Mutants of a minibinder designed against a DUF4440 domain-containing protein

The target is a DUF4440 domain-containing protein from Verrucomicrobiota bacterium.

Target sequence: MNKTKILAVYLLLMGGNAIALTEEEAKARVIAQEKAWSDAVIHHDIAKVASLLADDFIGTDGRGFVTDKAAELKEAEPPAPDSTAPRLVREDLSDFTARIYADTAILNLANTAHFSSKGKETTIKYRRTTVWVHDSSGWRCVSFHASRVVEPPTD

Starting minibinder sequence: DEERPRPRSRALSEYIYGIAEELLARLARSGSPGSPELSSRVLSILESANSEDSMEEAAAELEDLRD

All structures and outcomes here are computed, with each effect drawn from comparing predicted complexes rather than from measurement.

Glu14→Tyr + Asn50→Phe + Glu63→Met ranks far worse than the starting design, the first incumbent. Glu14, in the binder's first helix, hydrogen-bonds to the target's Gly62 and Tyr126, while Glu63, in the third, engages the target's Ser117 and Lys118. Methionine cannot replace that salt bridge, but the mutant has no reliable placement, so the cause is uncertain.

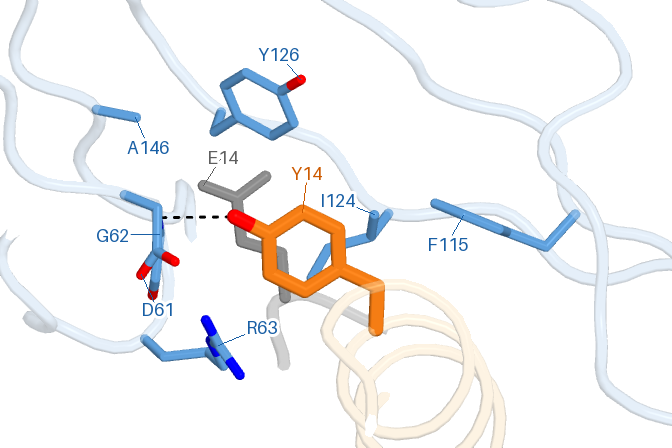
Glu14→Tyr near the target's Asp61, Gly62 and Tyr126, with the old side chain gray, the new one orange and target residues blue. Dashes in these pictures mark polar contacts in a single prediction; only those that persist from model to model count as bonds in the text.

Ser9→Asp + Glu14→Thr + Met55→Lys also ranks far worse. The binder's loop residue Ser9 hydrogen-bonds to the target's Glu75, which an aspartate might repel. No dependable pose emerges to test this idea.

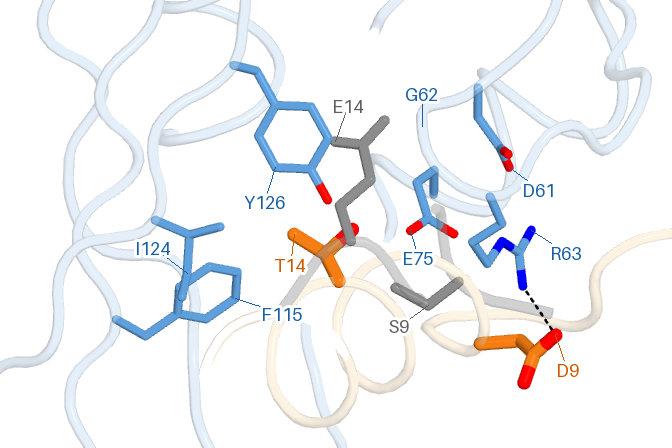
Glu14→Thr and Ser9→Asp with the target's Asp61, Glu75 and Tyr126.

Arg8→Met + Ser9→Lys + Glu14→Lys + Tyr17→Trp is predicted to impair binding severely. All four original residues touch the target, Arg8 at its Phe65 and Tyr17 at its Gly62, Arg63 and Arg148. The mutant docks too uncertainly to show which change matters.

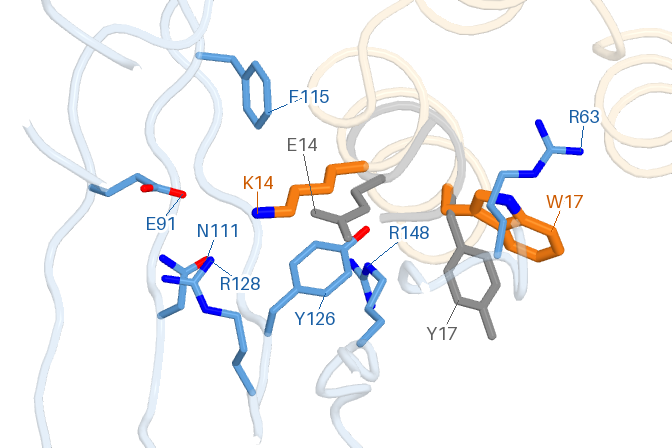
Glu14→Lys and Tyr17→Trp with the target's Arg63, Glu91, Tyr126 and Arg148.

Glu14→Met + Glu22→Asp + Ala25→Gln ranks better and becomes the incumbent. Met14 keeps the backbone hydrogen bond to the target's Tyr126 and trades contacts with its Asp61 and Gly62 for packing against its Phe115. A flexible, uncharged chain plausibly suits this aromatic patch better than an acid beside Asp61. Further along the binder's helix, Asp22 forms a new salt bridge with the target's Arg148, while Gln25 only grazes the target. Either of the first two changes could account for the gain.

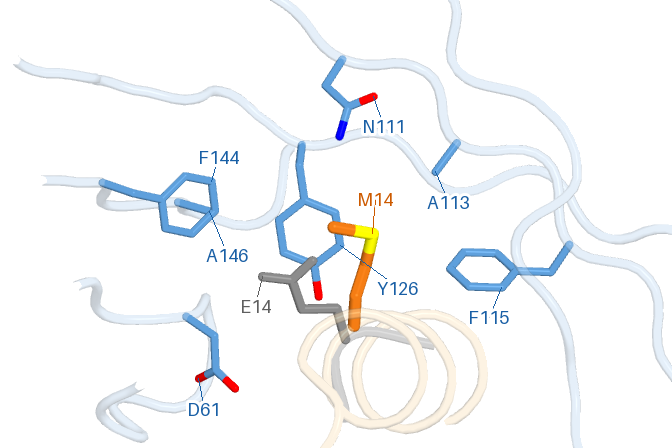
Glu14→Met among the target's Asp61, Phe115 and Tyr126.

With Arg10→Val + Ala11→Leu + Met14→Phe + Gly18→Ala, the design ranks far worse. Val10 forfeits the salt bridge to the target's Glu72, and Phe14 leaves the target's Phe115 and Tyr126 for its Asp61, Gly62 and Ala146. Leu11 and Ala18 both add packing, which apparently cannot compensate.

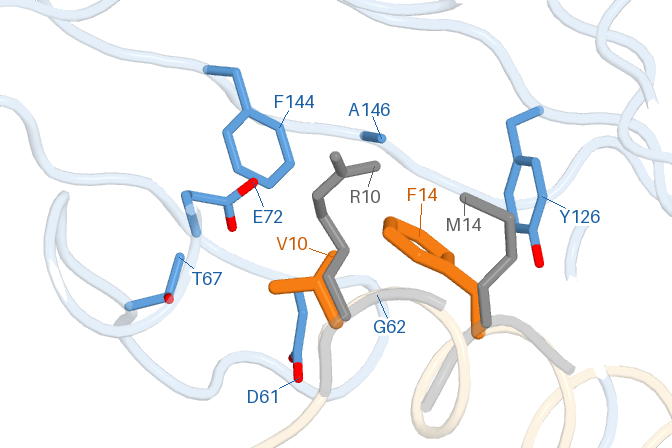
Arg10→Val and Met14→Phe with the target's Asp61, Glu72, Tyr126 and Phe144.

Leu12→Met + Glu21→Ala + Gln25→Tyr ranks worse. Met12 rests on the target's Pro86 as leucine does, and Tyr25 reaches its Pro153. Ala21, however, loses the incumbent's salt bridge between Glu21 and the target's Arg148, a plausible source of the decline.

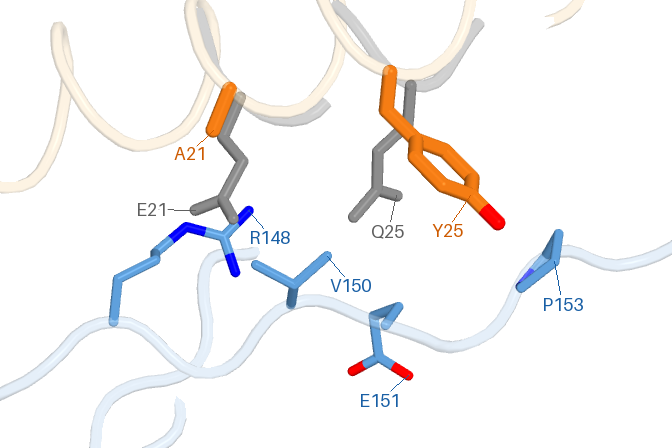
Gln25→Tyr and Glu21→Ala with the target's Arg148, Val150 and Pro153.

A large impairment of binding is predicted for Leu12→Glu + Gly18→Ala + Glu21→Met. Glu12 sets a charge against the target's nonpolar Ala85 and Pro86, and Met21 gives up the salt bridge to its Arg148. Ala18 keeps its backbone bond to that arginine but adds a methyl against the target's Ile124, where room may be scarce. The binder's N-terminal loop also loses contacts.

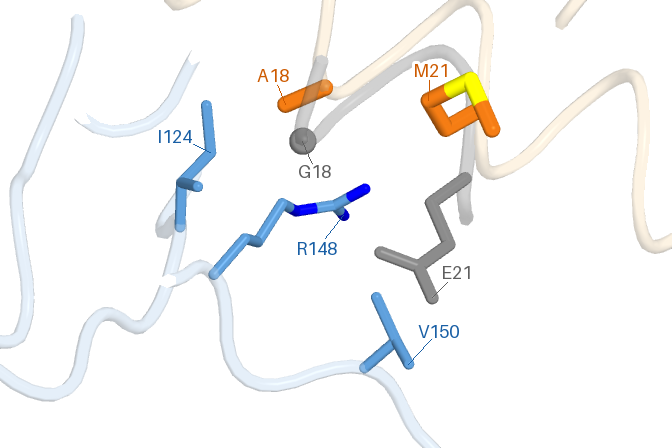
Gly18→Ala and Glu21→Met beside the target's Ile124 and Arg148.

Arg8→Lys + Arg10→Phe + Gly18→Leu ranks far worse. The complex is too uncertain to inspect, but phenylalanine cannot pair with the target's Glu72 as Arg10 does. Leucine might also crowd the close approach of the binder's Gly18 to the target's Arg148.

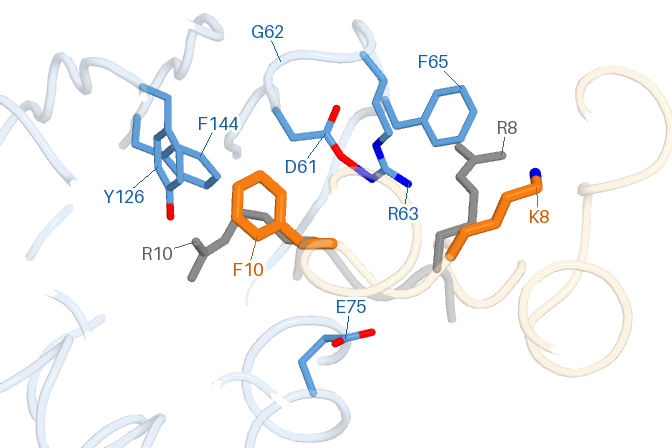
Arg10→Phe and Arg8→Lys with the target's Asp61, Phe65 and Phe144.

Tyr15→Gly + Ile19→Val + Ala49→Ser likewise ranks far worse, with no trustworthy pose. The binder's Tyr15 spans the target's Pro86, Phe115 and Thr122, and glycine removes that ring while probably loosening the helix. The other changes look milder, since Ile19 only brushes the target and Ala49 bonds through its backbone.

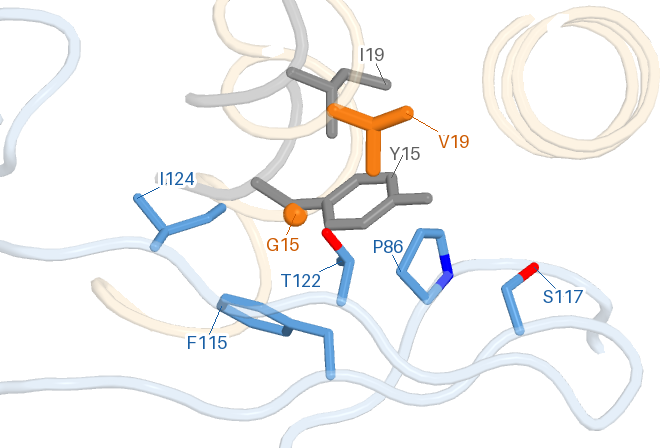
Tyr15→Gly and Ile19→Val with the target's Pro86, Phe115 and Thr122.

Arg10→Leu + Met14→Tyr + Arg29→Ile is predicted to impair binding greatly and yields no settled complex. It removes the charge facing the target's Glu72, puts a rigid ring where methionine fits against the target's Phe115 and Tyr126, and alters the residue touching its Pro153. These effects cannot be separated.

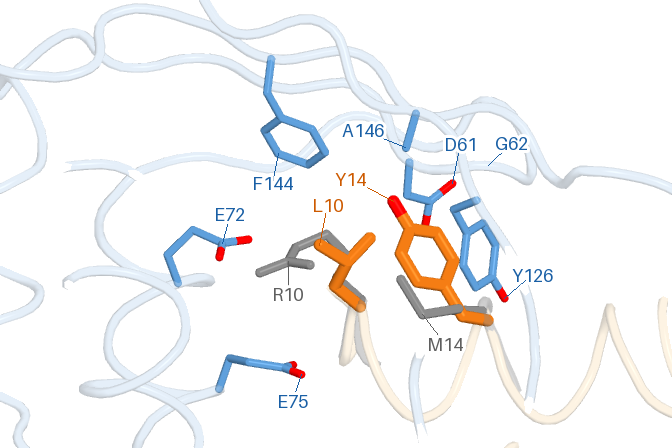
Met14→Tyr and Arg10→Leu with the target's Glu72, Tyr126 and Phe144.

Leu12→Met + Tyr15→Phe + Ile19→Arg ranks far worse, again without reliable docking. Phe15 lacks only a hydroxyl, and Arg19 brings a long, charged chain near the target's Thr122 and Ile124. The incumbent's contacts do not explain so large an effect.

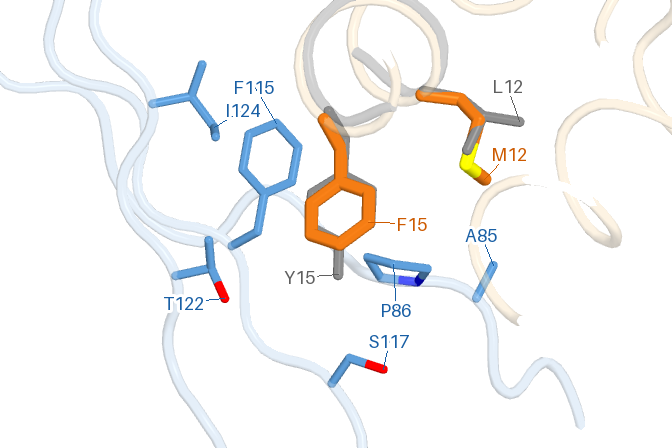
Tyr15→Phe and Leu12→Met with the target's Ala85, Pro86 and Phe115.

Arg8→Tyr + Met14→Lys + Ala59→Ser ranks far worse. Tyr8 and Ser59 retain their packing on the target's Phe65 and Pro86, respectively. Lys14 preserves methionine's contacts and adds a salt bridge to the target's Glu91 and a hydrogen bond to its Asn111. It also lies near the target's Arg128, so repulsion and the cost of burying a charge may outweigh the new bonds.

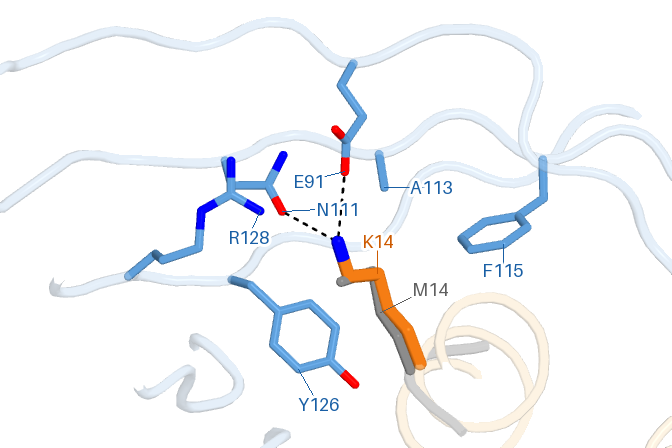
Met14→Lys among the target's Glu91, Asn111, Tyr126 and Arg128.

Ala11→Ile + Ile19→Val + Glu56→Ile is predicted to improve binding and becomes the incumbent. Ile11 keeps alanine's backbone bond to the target's Glu75 and extends onto its Leu88 and Phe115, a natural setting for a hydrophobic side chain. In the binder's third helix, Ile56 meets the target's Ala85, where glutamate has no steady contact. Val19 stays marginal. The added nonpolar packing probably outweighs a few contacts lost elsewhere.

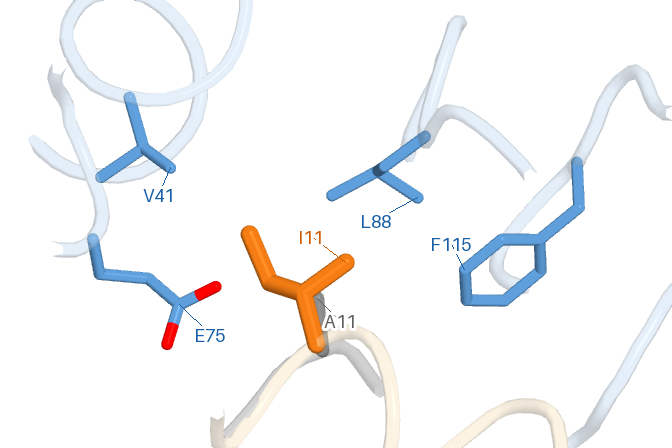
Ala11→Ile beside the target's Val41, Glu75, Leu88 and Phe115.

Ile11→Asn + Gly18→Asn + Glu21→Asp ranks far worse. Asn11 adds a hydrogen bond to the target's Glu75 but places a polar amide against its Leu88 and Phe115. Asn18 occupies the space beside the target's Ile124 and Arg148, and Asp21 pairs with Arg148 where Glu21 in this incumbent pairs with the target's Arg63. The binder's Met14 slips off Phe115, suggesting that the new polar bonds come at the expense of fit.

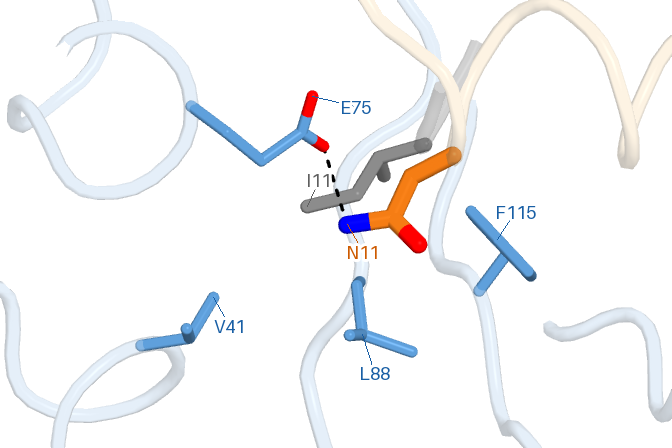
Ile11→Asn with the target's Glu75, Leu88 and Phe115.

For Ser9→Phe + Ile11→Phe + Met14→Thr, the prediction is impaired binding. Phe9 holds the target's Glu75 through its backbone, Phe11 reaches as far as its Val41, and Thr14 touches its Phe115, Ile124 and Tyr126. Little contact is lost, so the cause is unclear, although a short, polar threonine may fill the site less well than methionine.

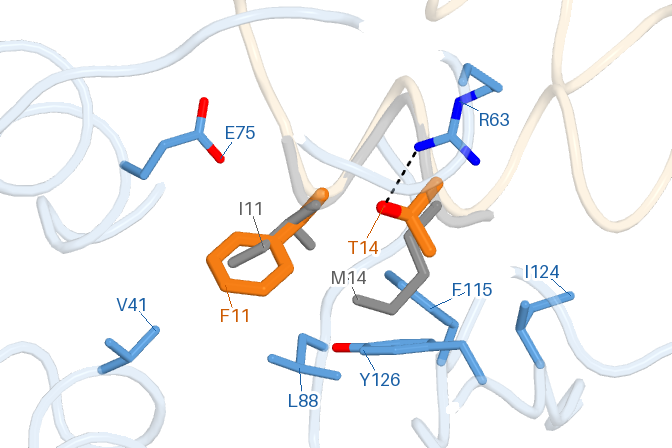
Ile11→Phe and Met14→Thr with the target's Val41, Leu88, Phe115 and Tyr126.

Ser9→Gln + Ala60→Ser + Glu63→Lys + Asp67→Asn ranks far worse and cannot be placed reliably. The binder's C-terminal acids Glu63 and Asp67 form salt bridges with the target's Lys118 and Lys120. Reversing one charge and neutralizing the other probably undoes this attachment.

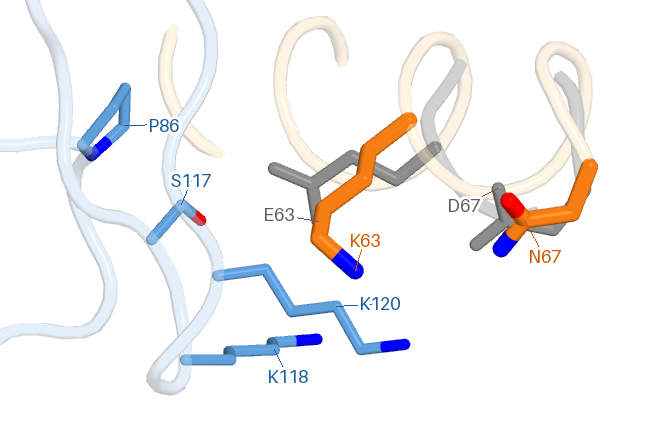
Glu63→Lys and Asp67→Asn with the target's Ser117, Lys118 and Lys120.

Arg10→Lys + Tyr15→Thr + Arg29→Phe is predicted to impair binding sharply, leaving no credible pose. Lys10 keeps the positive charge but lacks arginine's flat guanidinium for pairing with the target's Glu72. Thr15 is probably too small to span the target's Pro86, Phe115 and Thr122. Arg29 hardly touches the target in the incumbent.

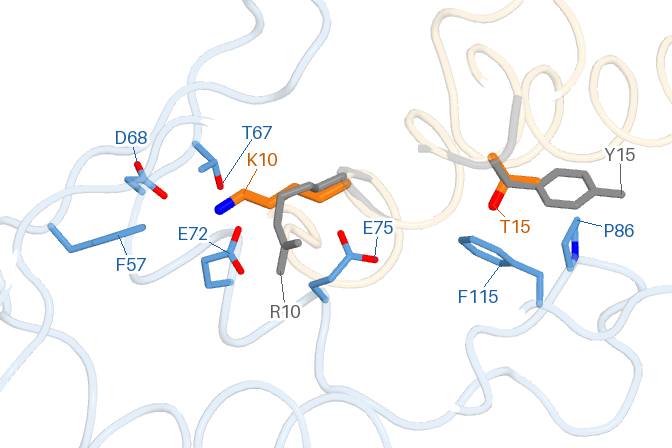
Arg10→Lys and Tyr15→Thr, laid onto the earlier design's pose, with the target's Glu72, Pro86 and Phe115.

Arg8→Pro + Ser9→Asn + Ser13→Asn + Ser35→Ala ranks better and takes over as the incumbent. Where the binder's Ser13 only skims the target, Asn13 hydrogen-bonds to the target's Asp61 and Arg63, as befits an amide that can both donate and accept. Pro8 still rests on the target's Phe65 and may stiffen the loop, Asn9 packs against the target's Glu75 in place of a hydrogen bond, and Ala35 makes no steady contact. Asn13 is the likeliest contributor, though it is not tested alone.

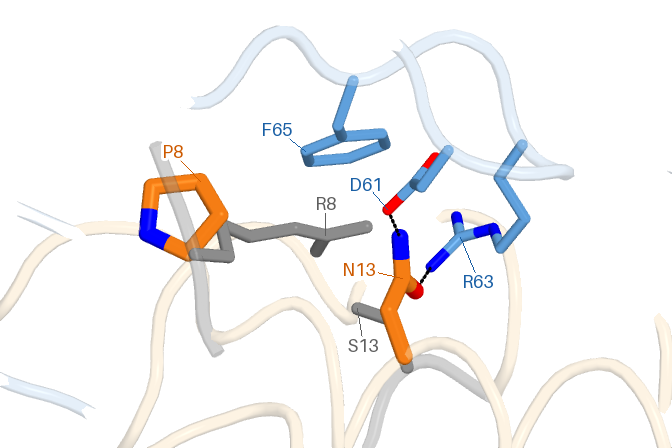
Ser13→Asn and Arg8→Pro with the target's Asp61, Arg63 and Phe65.

Arg6→Gln + Glu37→Arg + Met55→Gln leaves the ranking essentially unchanged, and the incumbent stays. Binder positions 6 and 37 have no lasting target contact before or after. Gln55 loses methionine's packing on the target's Phe65, which therefore seems dispensable.

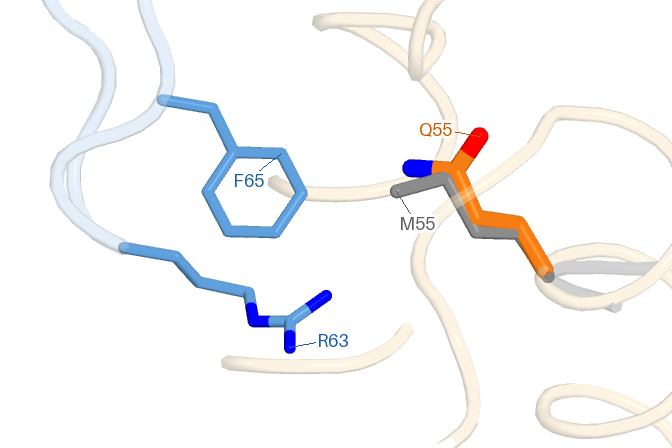
Met55→Gln near the target's Arg63 and Phe65.

The best design overall ranks far better than the start and has a confidently predicted interface. It carries Glu14→Met + Glu22→Asp + Ala25→Gln, then Ala11→Ile + Ile19→Val + Glu56→Ile, and finally Arg8→Pro + Ser9→Asn + Ser13→Asn + Ser35→Ala.

Final minibinder sequence: DEERPRPPNRILNMYIYGVAEDLLQRLARSGSPGAPELSSRVLSILESANSEDSMIEAAAELEDLRD

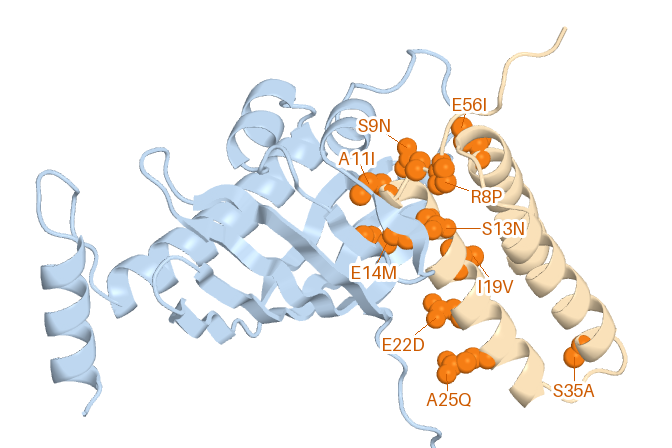
The final complex, with the target pale blue, the binder pale orange and side chains that differ from the start as orange spheres.

The predictions favor an interface carried by the binder's first helix, although no mutation is tested singly. Its nonpolar center consists of Ile11 against the target's Leu88 and Phe115, flexible Met14 against Phe115 and Tyr126, and Leu12 and Tyr15 against Pro86. Around these, the favored binder residues are Arg10 for the target's Glu72, Asn13 for its Asp61 and Arg63, and Tyr17, Gly18 and an acidic residue 22 for its Arg148. The binder's third helix and tail add a hydrophobic residue 56 on the target's Ala85 and acids at 63 and 67 for its Lys118 and Lys120.

The predictions disfavor charges or aromatic rings at binder position 14, a polar residue at 11 and anything larger than glycine at 18. Every mutant that replaces Arg10, Tyr15, Glu21 or Glu63 also ranks worse. Extra contacts seem of little use on this target when they bury polar groups in the nonpolar center or crowd the binder's helix.